Client: This site poses a mixed chemical problem: a largely greasy surface of alanines, leucines and isoleucines, with an arginine set into it whose positive charge also needs a partner. A binder has to cover the first without neglecting the second. The target is the substrate-binding domain of TilS from Mycobacterium, an enzyme that modifies a transfer RNA. The binder is a nanobody, and both chains are numbered sequentially from their first residue.

Target sequence: MREDTDLIDTIAARALTAAAAGSGLDTAALTALPGPVRRRVIRRWLLAGGATGLTDKQIRGVDALVTDWHGQGGVAVGSASRGQRLFAGRRDCVLSLRLEPVGKPI

Starting nanobody: QVQLQESGGGLVQPGGSLRLSCAASGSISGYDAVGWYRQAPGKQREPVAISNKDGSTDYAEPVKGRFTISRDNAQNKVYLQMNSLKPEDTAVYYCWLADFSRGRSSWGQGTQVTVSS

Structure prediction before any mutation:
Amino acid sequence: MREDTDLIDTIAARALTAAAAGSGLDTAALTALPGPVRRRVIRRWLLAGGATGLTDKQIRGVDALVTDWHGQGGVAVGSASRGQRLFAGRRDCVLSLRLEPVGKPI
Amino acid sequence: QVQLQESGGGLVQPGGSLRLSCAASGSISGYDAVGWYRQAPGKQREPVAISNKDGSTDYAEPVKGRFTISRDNAQNKVYLQMNSLKPEDTAVYYCWLADFSRGRSSWGQGTQVTVSS
Repeated sequence: MREDTDLIDTIAARALTAAAAGSGLDTAALTALPGPVRRRVIRRWLLAGGATGLTDKQIRGVDALVTDWHGQGGVAVGSASRGQRLFAGRRDCVLSLRLEPVGKPI
Repeated sequence: QVQLQESGGGLVQPGGSLRLSCAASGSISGYDAVGWYRQAPGKQREPVAISNKDGSTDYAEPVKGRFTISRDNAQNKVYLQMNSLKPEDTAVYYCWLADFSRGRSSWGQGTQVTVSS
């Protein structure tokens, strides 16, 4: 059942469309959102990019790239593509999502 | 930044009605969403009703069929008609608007609604 995501998720879907910056997200657009809505936008964005097995810790880690940015590294998340992971990072004012091979060669 | 002021809150018996008003200091027609949030004692603030730029409306499940949001873009006002009020509707109600693409939002100061015998 998904009824607990109804209005917050509805707002987040509209906000995601408005915050789009190519395949990424404009962090300025995200900072204006209430926290529950912003984290739902991030979750929807990650899922649309192929993320799997998302945890609250991972979502809060990506949220910190928006709300507590100090130039820190990004967050690795699972991917639907075998042998690959997704990496959610920030460059300037844009969140980005990239596929990377798991167990990279030396 | 647009400033918001709520009015119309008060004490009402269960089954009663109230109409909340929100006056905006500037144009609301360009905002992606305008609406109402509420915060009950000891709970997180939650969205109640949203009027979207495209004219559609969205409601939280507990208020569907009982609450009606409307807006007057010419007067820069947003309304919440609340019917069949229940004790669980007791909260501070906040007017809210957002321009998602520009990363702007505003909150009112809130108006208290108390539903009690």

How does the parent sequence meet this surface?

Consultant: Every structure and every binding effect discussed here is a computer prediction, not a laboratory measurement. In the model, three parts of the nanobody share the work. From CDR2, Asp54 and Asp58 form salt bridges with the target's Arg14, while Asn52 and Ser56 hydrogen-bond to it. Nearby, the nanobody's Ile50 and Pro47 cover the target's Leu7 and Ile11, and Pro47 also reaches Ile8. From CDR3, Phe100 lies against the target's Arg14, Ala15, Ala18 and Leu33, Trp96 covers Pro34, and Ser105 hydrogen-bonds to the backbone of Ala32.

Client: Start at the edge of CDR2. Tyr59 has only a marginal contact with the target's Leu7. What does Y59M do?

Consultant: Predicted binding is unchanged, so the parent sequence stays as it is. Met59 makes the same slight contact with Leu7 that Tyr59 made. Swapping an aromatic ring for a flexible, greasy chain probably matters little where the side chain has so little to hold.

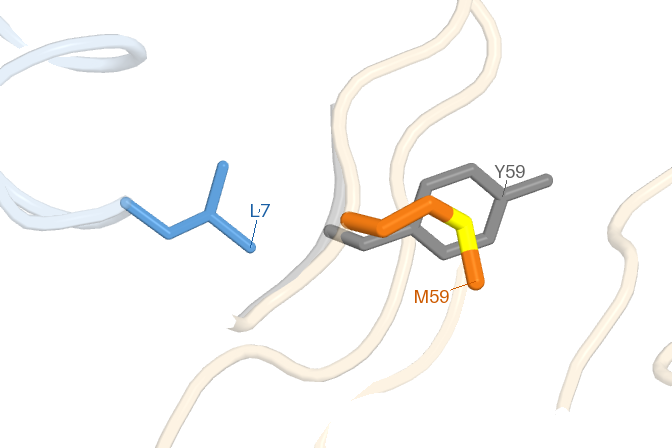
Close-up of Y59M beside the target's Leu7, with the old side chain in gray, the new one orange and the target blue. Throughout, dashed lines are the polar contacts of just the one model drawn; the discussion ignores those that don't recur across predictions.

Client: Ser56, also in CDR2, hydrogen-bonds to the target's Arg14. What if it becomes an acid, S56D?

Consultant: This mutation is computed to be strongly unfavorable, and the parent sequence is kept. An acid facing an arginine looks attractive on paper, yet the model no longer settles on a credible way for the two proteins to dock. One possible reason is that Asp54 and Asp58 already serve Arg14, so a third negative charge crowds the other two more than it helps.

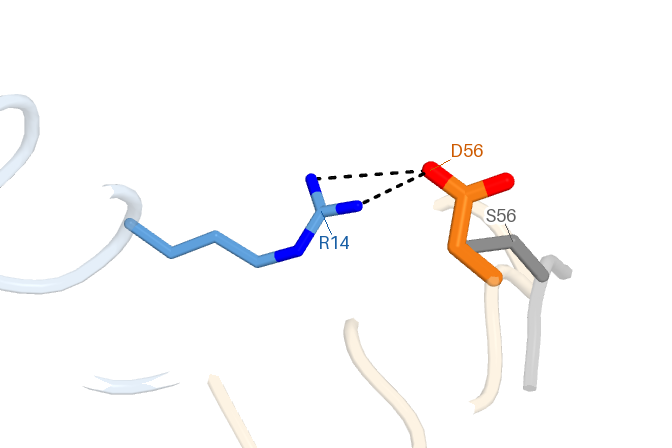
Close-up of S56D near the target's Arg14.

Client: Asn52 both hydrogen-bonds to Arg14 and lies against it. How does N52R fare?

Consultant: Predicted affinity decreases sharply, and the mutation is dropped. Asn52 is neutral and can sit beside the target's arginine comfortably. Arg52 brings a second positive charge to the same spot, and repulsion between the two is a likely cost. No reliable docked arrangement emerges for this design.

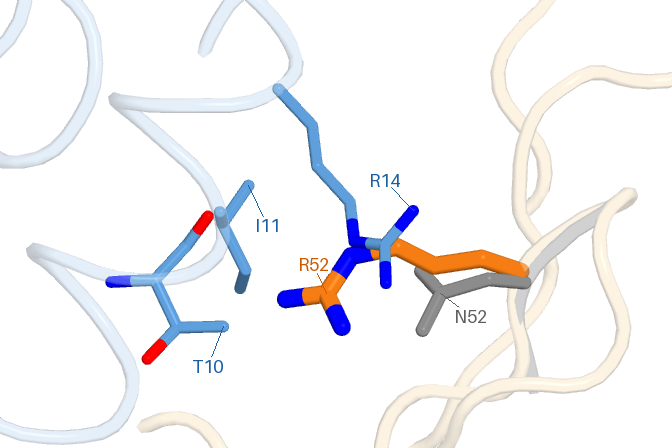
Close-up of N52R, laid onto the earlier design's pose, with the target's Thr10, Ile11 and Arg14.

Client: Now CDR3. Phe100 covers the target's Arg14, Ala15, Ala18 and Leu33. What happens with F100L?

Consultant: Predicted binding is essentially unchanged, so Phe100 remains in the parent sequence. Leu100 still covers Ala15 and Leu33 and picks up Ala29, but it gives up Arg14 and Ala18. Elsewhere, Asn52 loses its hydrogen bond to Arg14. The likely reading is that leucine, though smaller, is greasy enough to do a comparable job here.

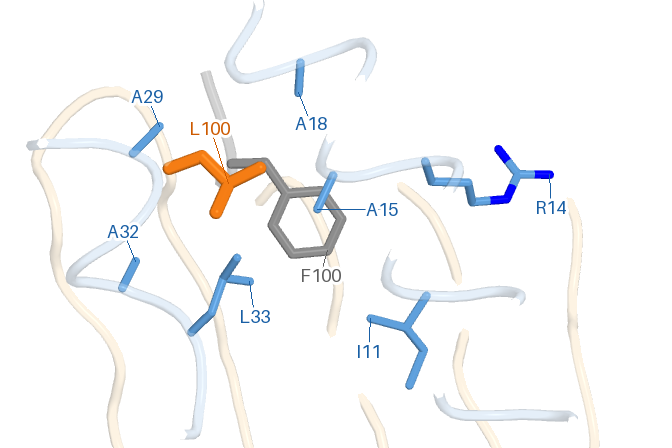
Close-up of F100L among the target's Ile11, Arg14, Ala15, Ala18, Ala29, Ala32 and Leu33.

Client: Gly103, further along CDR3, just grazes the target's Ala28, Ala29 and Ala32. What does G103E do there?

Consultant: It is computed to be highly unfavorable, and glycine stays. Gly103 has no side chain, so the loop can pass close to the alanines. Glu103 adds both bulk and a negative charge against a nonpolar surface, and the docking prediction loses its credibility. Either property could be the problem; this mutation alone cannot separate them.

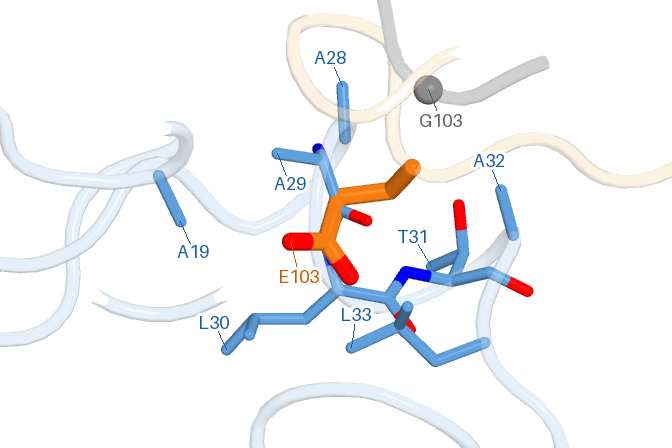
Close-up of G103E, laid onto the earlier design's pose, with the target's Ala19, Ala28, Ala29, Leu30, Thr31, Ala32 and Leu33.

Client: Back to Asn52, this time with the opposite charge: N52D, facing Arg14.

Consultant: Predicted binding is severely reduced, and Asn52 is retained. Aspartate is close to asparagine in size, so bulk is an unlikely culprit. As with S56D, the added acid joins Asp54 and Asp58 around a single arginine, and crowding of negative charge may outweigh any new attraction. Again the model finds no dependable pose.

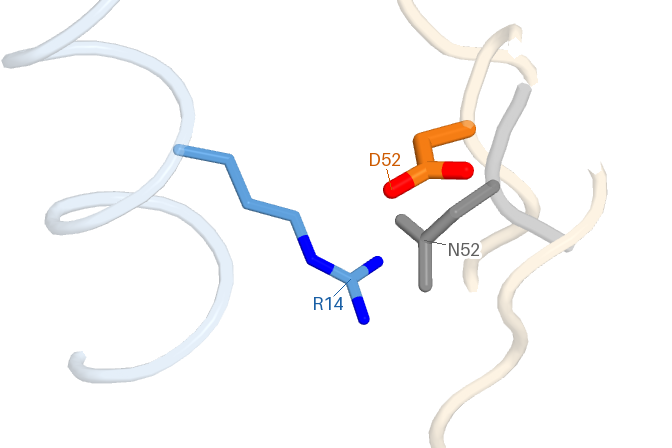
Close-up of N52D near the target's Arg14.

Client: What if Phe100 is cut back to a methyl group, F100A?

Consultant: Predicted affinity drops steeply, so the parent sequence is unchanged. Phe100 covers Arg14, Ala15, Ala18 and Leu33; Ala100 is too small to fill that space, and the complex is no longer predicted with any confidence. Since leucine is tolerated here, the likely need is for greasy volume, not specifically for an aromatic ring.

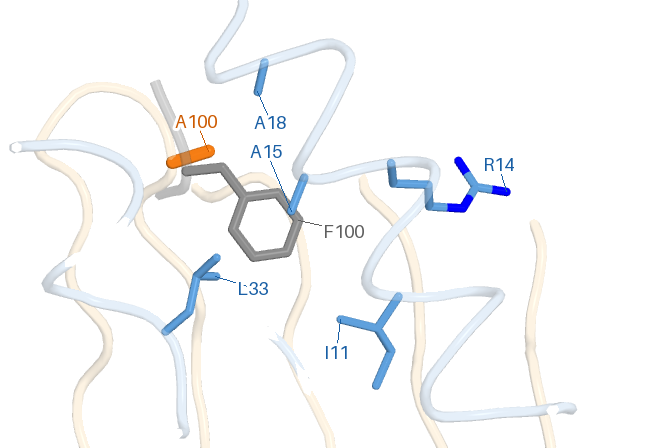
Close-up of F100A, laid onto the earlier design's pose, with the target's Ile11, Arg14, Ala15, Ala18 and Leu33.

Client: Ala33 sits in CDR1 and has no steady contact with the target. What does A33F do?

Consultant: Predicted binding is improved, and A33F is carried forward into the parent sequence. Phe33 now covers the target's Ile11, Arg14, Ala15 and Leu33, so CDR1 contributes directly to the interface. Phe100 gains contact with Ala29 and Ala32, while Tyr37 gives up its contact with Pro34. The added nonpolar surface against a largely nonpolar site is the probable source of the gain.

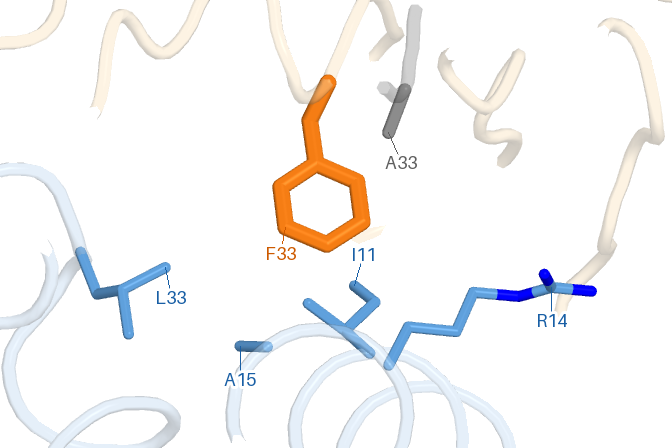
Close-up of A33F with the target's Ile11, Arg14, Ala15 and Leu33.

Client: With Phe33 in place, consider Ser105 in CDR3, which now has only a light touch on Ala32. What about S105G?

Consultant: Predicted binding stays level, so Ser105 is kept. Gly105 has the same light contact with Ala32. In this parent sequence the serine side chain makes little use of its hydroxyl, which probably explains why removing it costs so little.

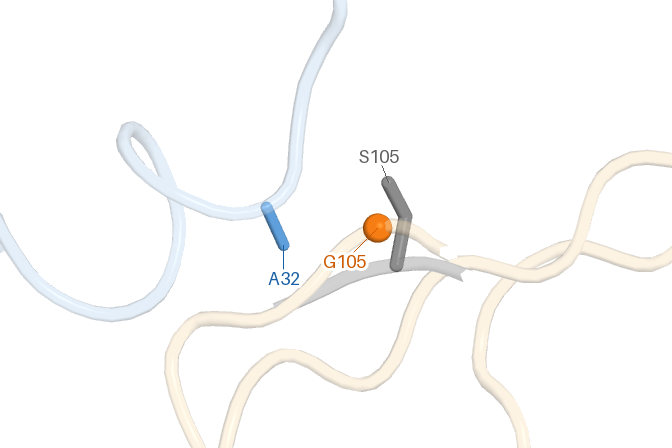
Close-up of S105G beside the target's Ala32.

Client: Does the new Phe33 alter the verdict on N52R?

Consultant: No: predicted affinity again falls sharply, and the mutation is rejected. This time the model shows the nanobody in a shifted position. Arg52 moves off the target's Arg14 and only brushes Thr10. Asp32 forms a salt bridge with Arg14, Tyr37 regains Pro34 and Trp96 reaches Ile11, but Ser56 loses its hydrogen bond to Arg14, Asp58 loses Thr10 and Phe33 loses Ala15. Repulsion between the two arginines remains a plausible cause of the shift.

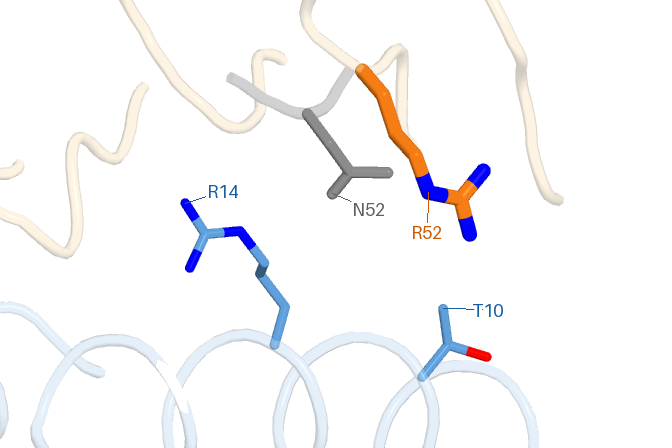
Close-up of N52R in the parent carrying Phe33, with the target's Thr10 and Arg14.

Client: Gly30 is in CDR1 too, but has no steady contact with the target. What does G30S change?

Consultant: Almost nothing: predicted binding is unchanged, and Gly30 stays. Ser30 makes no steady contact either. A small polar side chain that does not reach the target has little means of altering the interface.

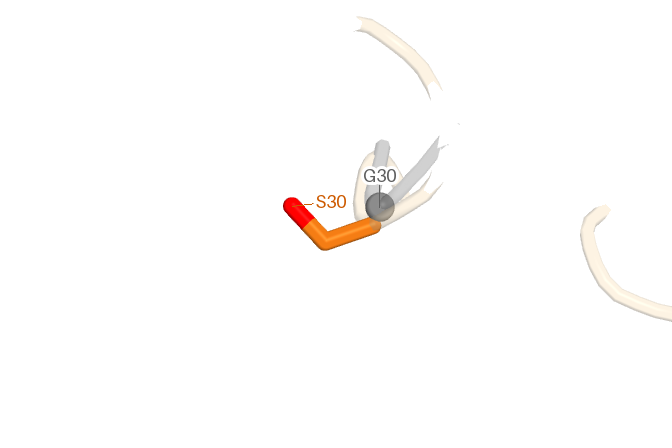
Close-up of G30S in CDR1, where no target residue is close enough to be drawn.

Client: Let's revisit F100L now that Phe33 is present. Phe100 currently covers the target's Ala15, Ala18, Ala29, Ala32 and Leu33.

Consultant: In this setting the mutation is computed to be favorable, and F100L joins A33F in the parent sequence. Leu100 keeps Ala15, Ala18, Ala29 and Leu33 and releases Ala32, which Ser105 now covers. Ala60 loses its contact with Leu7. Next to the bulky Phe33, a smaller greasy side chain may simply fit better, which would also explain why the same change was neutral when residue 33 was alanine.

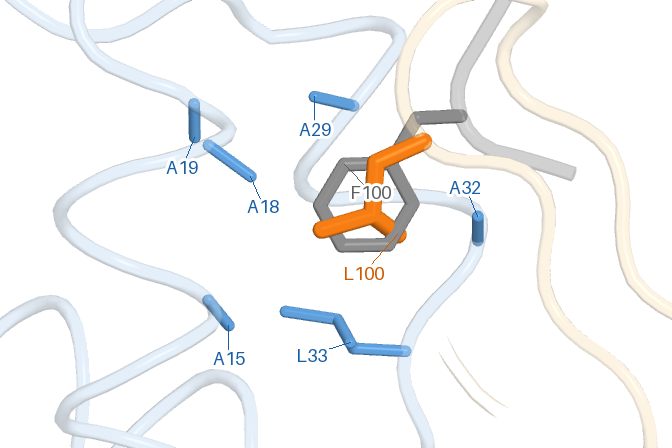
Close-up of F100L in the parent carrying Phe33, with the target's Ala15, Ala18, Ala19, Ala29, Ala32 and Leu33.

Client: Phe33 lies on Ile11, Arg14 and Ala15 of the target. What does adding a hydroxyl, F33Y, do?

Consultant: Predicted binding is reduced, so Phe33 stays. The contacts alone would not suggest this: Tyr33 still covers all three residues and adds hydrogen bonds to the backbone of Ile11 and Ala15. Perhaps placing a polar hydroxyl in a mostly greasy setting costs more than those bonds return, but the model does not settle the point.

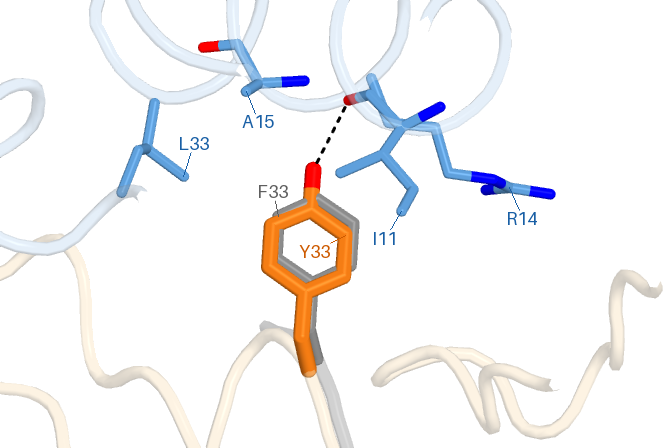
Close-up of F33Y with the target's Ile11, Arg14, Ala15 and Leu33.

Client: And a charged side chain in CDR3, L100R?

Consultant: Predicted affinity decreases greatly, and Leu100 is kept. Leucine rests on Ala15, Ala18, Ala29 and Leu33, all nonpolar. Arg100 would put a positive charge among them, with the target's own Arg14 close by, and the prediction no longer yields a trustworthy complex.

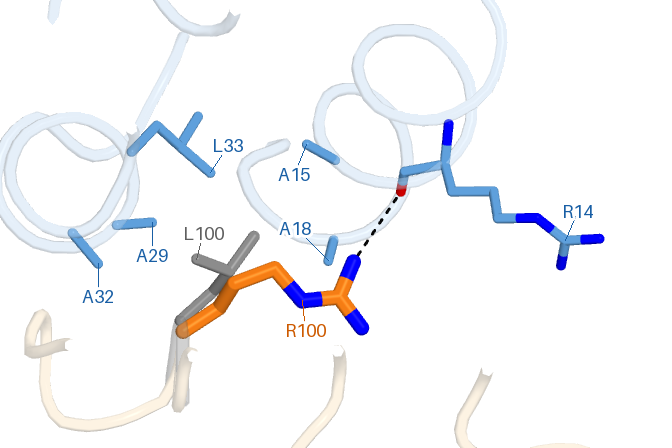
Close-up of L100R with the target's Arg14, Ala15, Ala18, Ala29, Ala32 and Leu33.

Client: Ile50 in CDR2 covers the target's Leu7 and Ile11. What does the slightly shorter I50V do?

Consultant: Predicted binding holds steady, and Ile50 remains. Val50 has a weaker grip on both residues, though Trp96 gains contact with Ile11. That new contact may offset the loss, leaving the greasy character of the area much as it was.

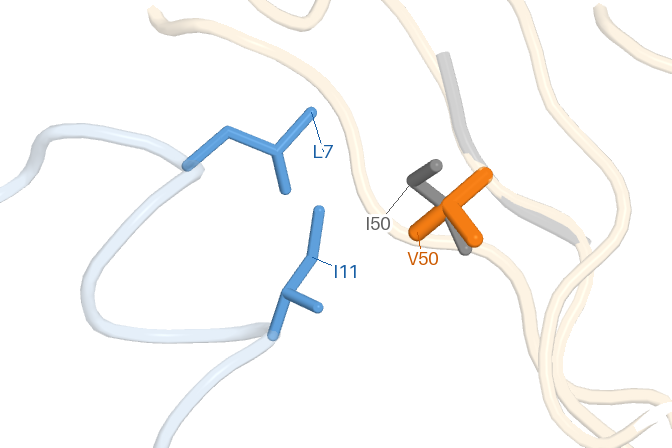
Close-up of I50V with the target's Leu7 and Ile11.

Client: Ala98 in CDR3 only grazes Ala32. Does A98I make use of that space?

Consultant: It is computed to be unfavorable, so Ala98 stays. Ile98 does cover Ala32 and Leu33, and Ala60 regains Leu7, but Ser105 loses its contact with Ala32. On contacts alone the result is hard to explain; the larger side chain may be crowding a loop that already fits closely.

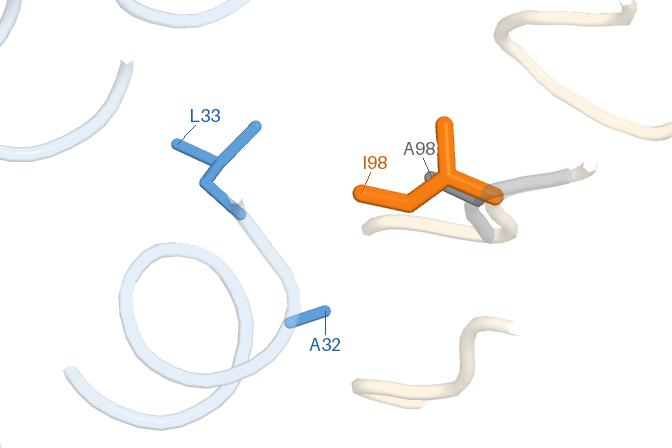
Close-up of A98I with the target's Ala32 and Leu33.

Client: Return to Tyr59, which still brushes Leu7. What does Y59F do, removing only the hydroxyl?

Consultant: Predicted affinity neither increases nor decreases appreciably, and Tyr59 is retained. Phe59 has the same faint contact with Leu7. Together with Y59M, this suggests that neither the hydroxyl nor the ring matters much at this position.

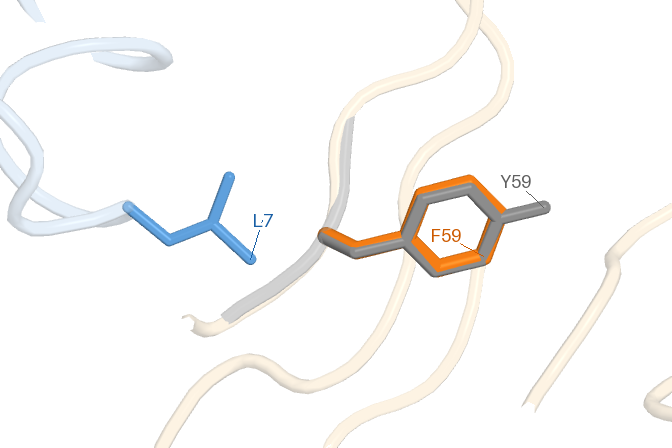
Close-up of Y59F beside the target's Leu7.

Client: Which design comes out best overall?

Consultant: The parent sequence carrying A33F/F100L, whose predicted binding is far better than that of the starting nanobody. The model of its interface is confident, although whether it binds in reality is unknown.

Final nanobody: QVQLQESGGGLVQPGGSLRLSCAASGSISGYDFVGWYRQAPGKQREPVAISNKDGSTDYAEPVKGRFTISRDNAQNKVYLQMNSLKPEDTAVYYCWLADLSRGRSSWGQGTQVTVSS

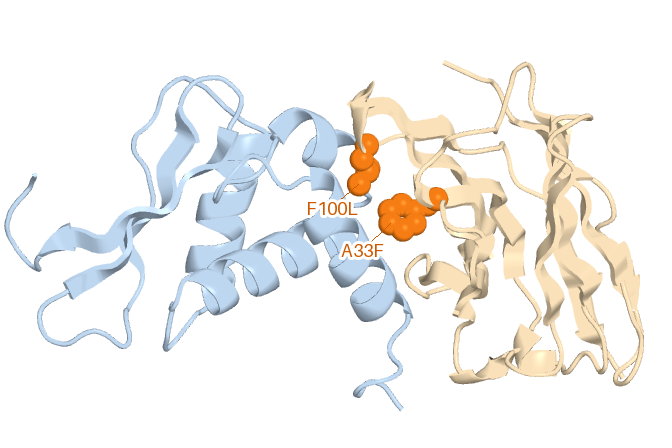
The whole final complex, with the target in pale blue, the nanobody in pale orange and the side chains changed by A33F/F100L as orange spheres.

Client: So what does this target want from a binder?

Consultant: The predictions favor greasy side chains of the right size over the nonpolar surface, and a restrained polar group around the target's Arg14. At position 33, phenylalanine is preferred to both alanine and tyrosine. Position 100 needs greasy volume: alanine is too small and arginine unsuitable, while leucine matches phenylalanine beside Ala33 and surpasses it beside Phe33. These two positions are best chosen together.

Around Arg14, the modelled interface uses Asp54 and Asp58 for charge and Asn52 and Ser56 for hydrogen bonds. Neither charge is tolerated at 52, and an added acid at 56 is also predicted to be harmful, so more charge is not a safe route to more affinity. Asp54 and Asp58 themselves are never varied, so their importance is inferred from their contacts.

Where CDR3 runs close to the target's alanines, small residues are favored: Gly103 over glutamate and Ala98 over isoleucine. Position 50 accepts valine in place of isoleucine, and positions 30, 59 and 105 tolerate the changes tried, so they offer little leverage on predicted affinity. The broader caution is that extra contacts are not enough: F33Y and A98I both gain some, and both are predicted to bind less well.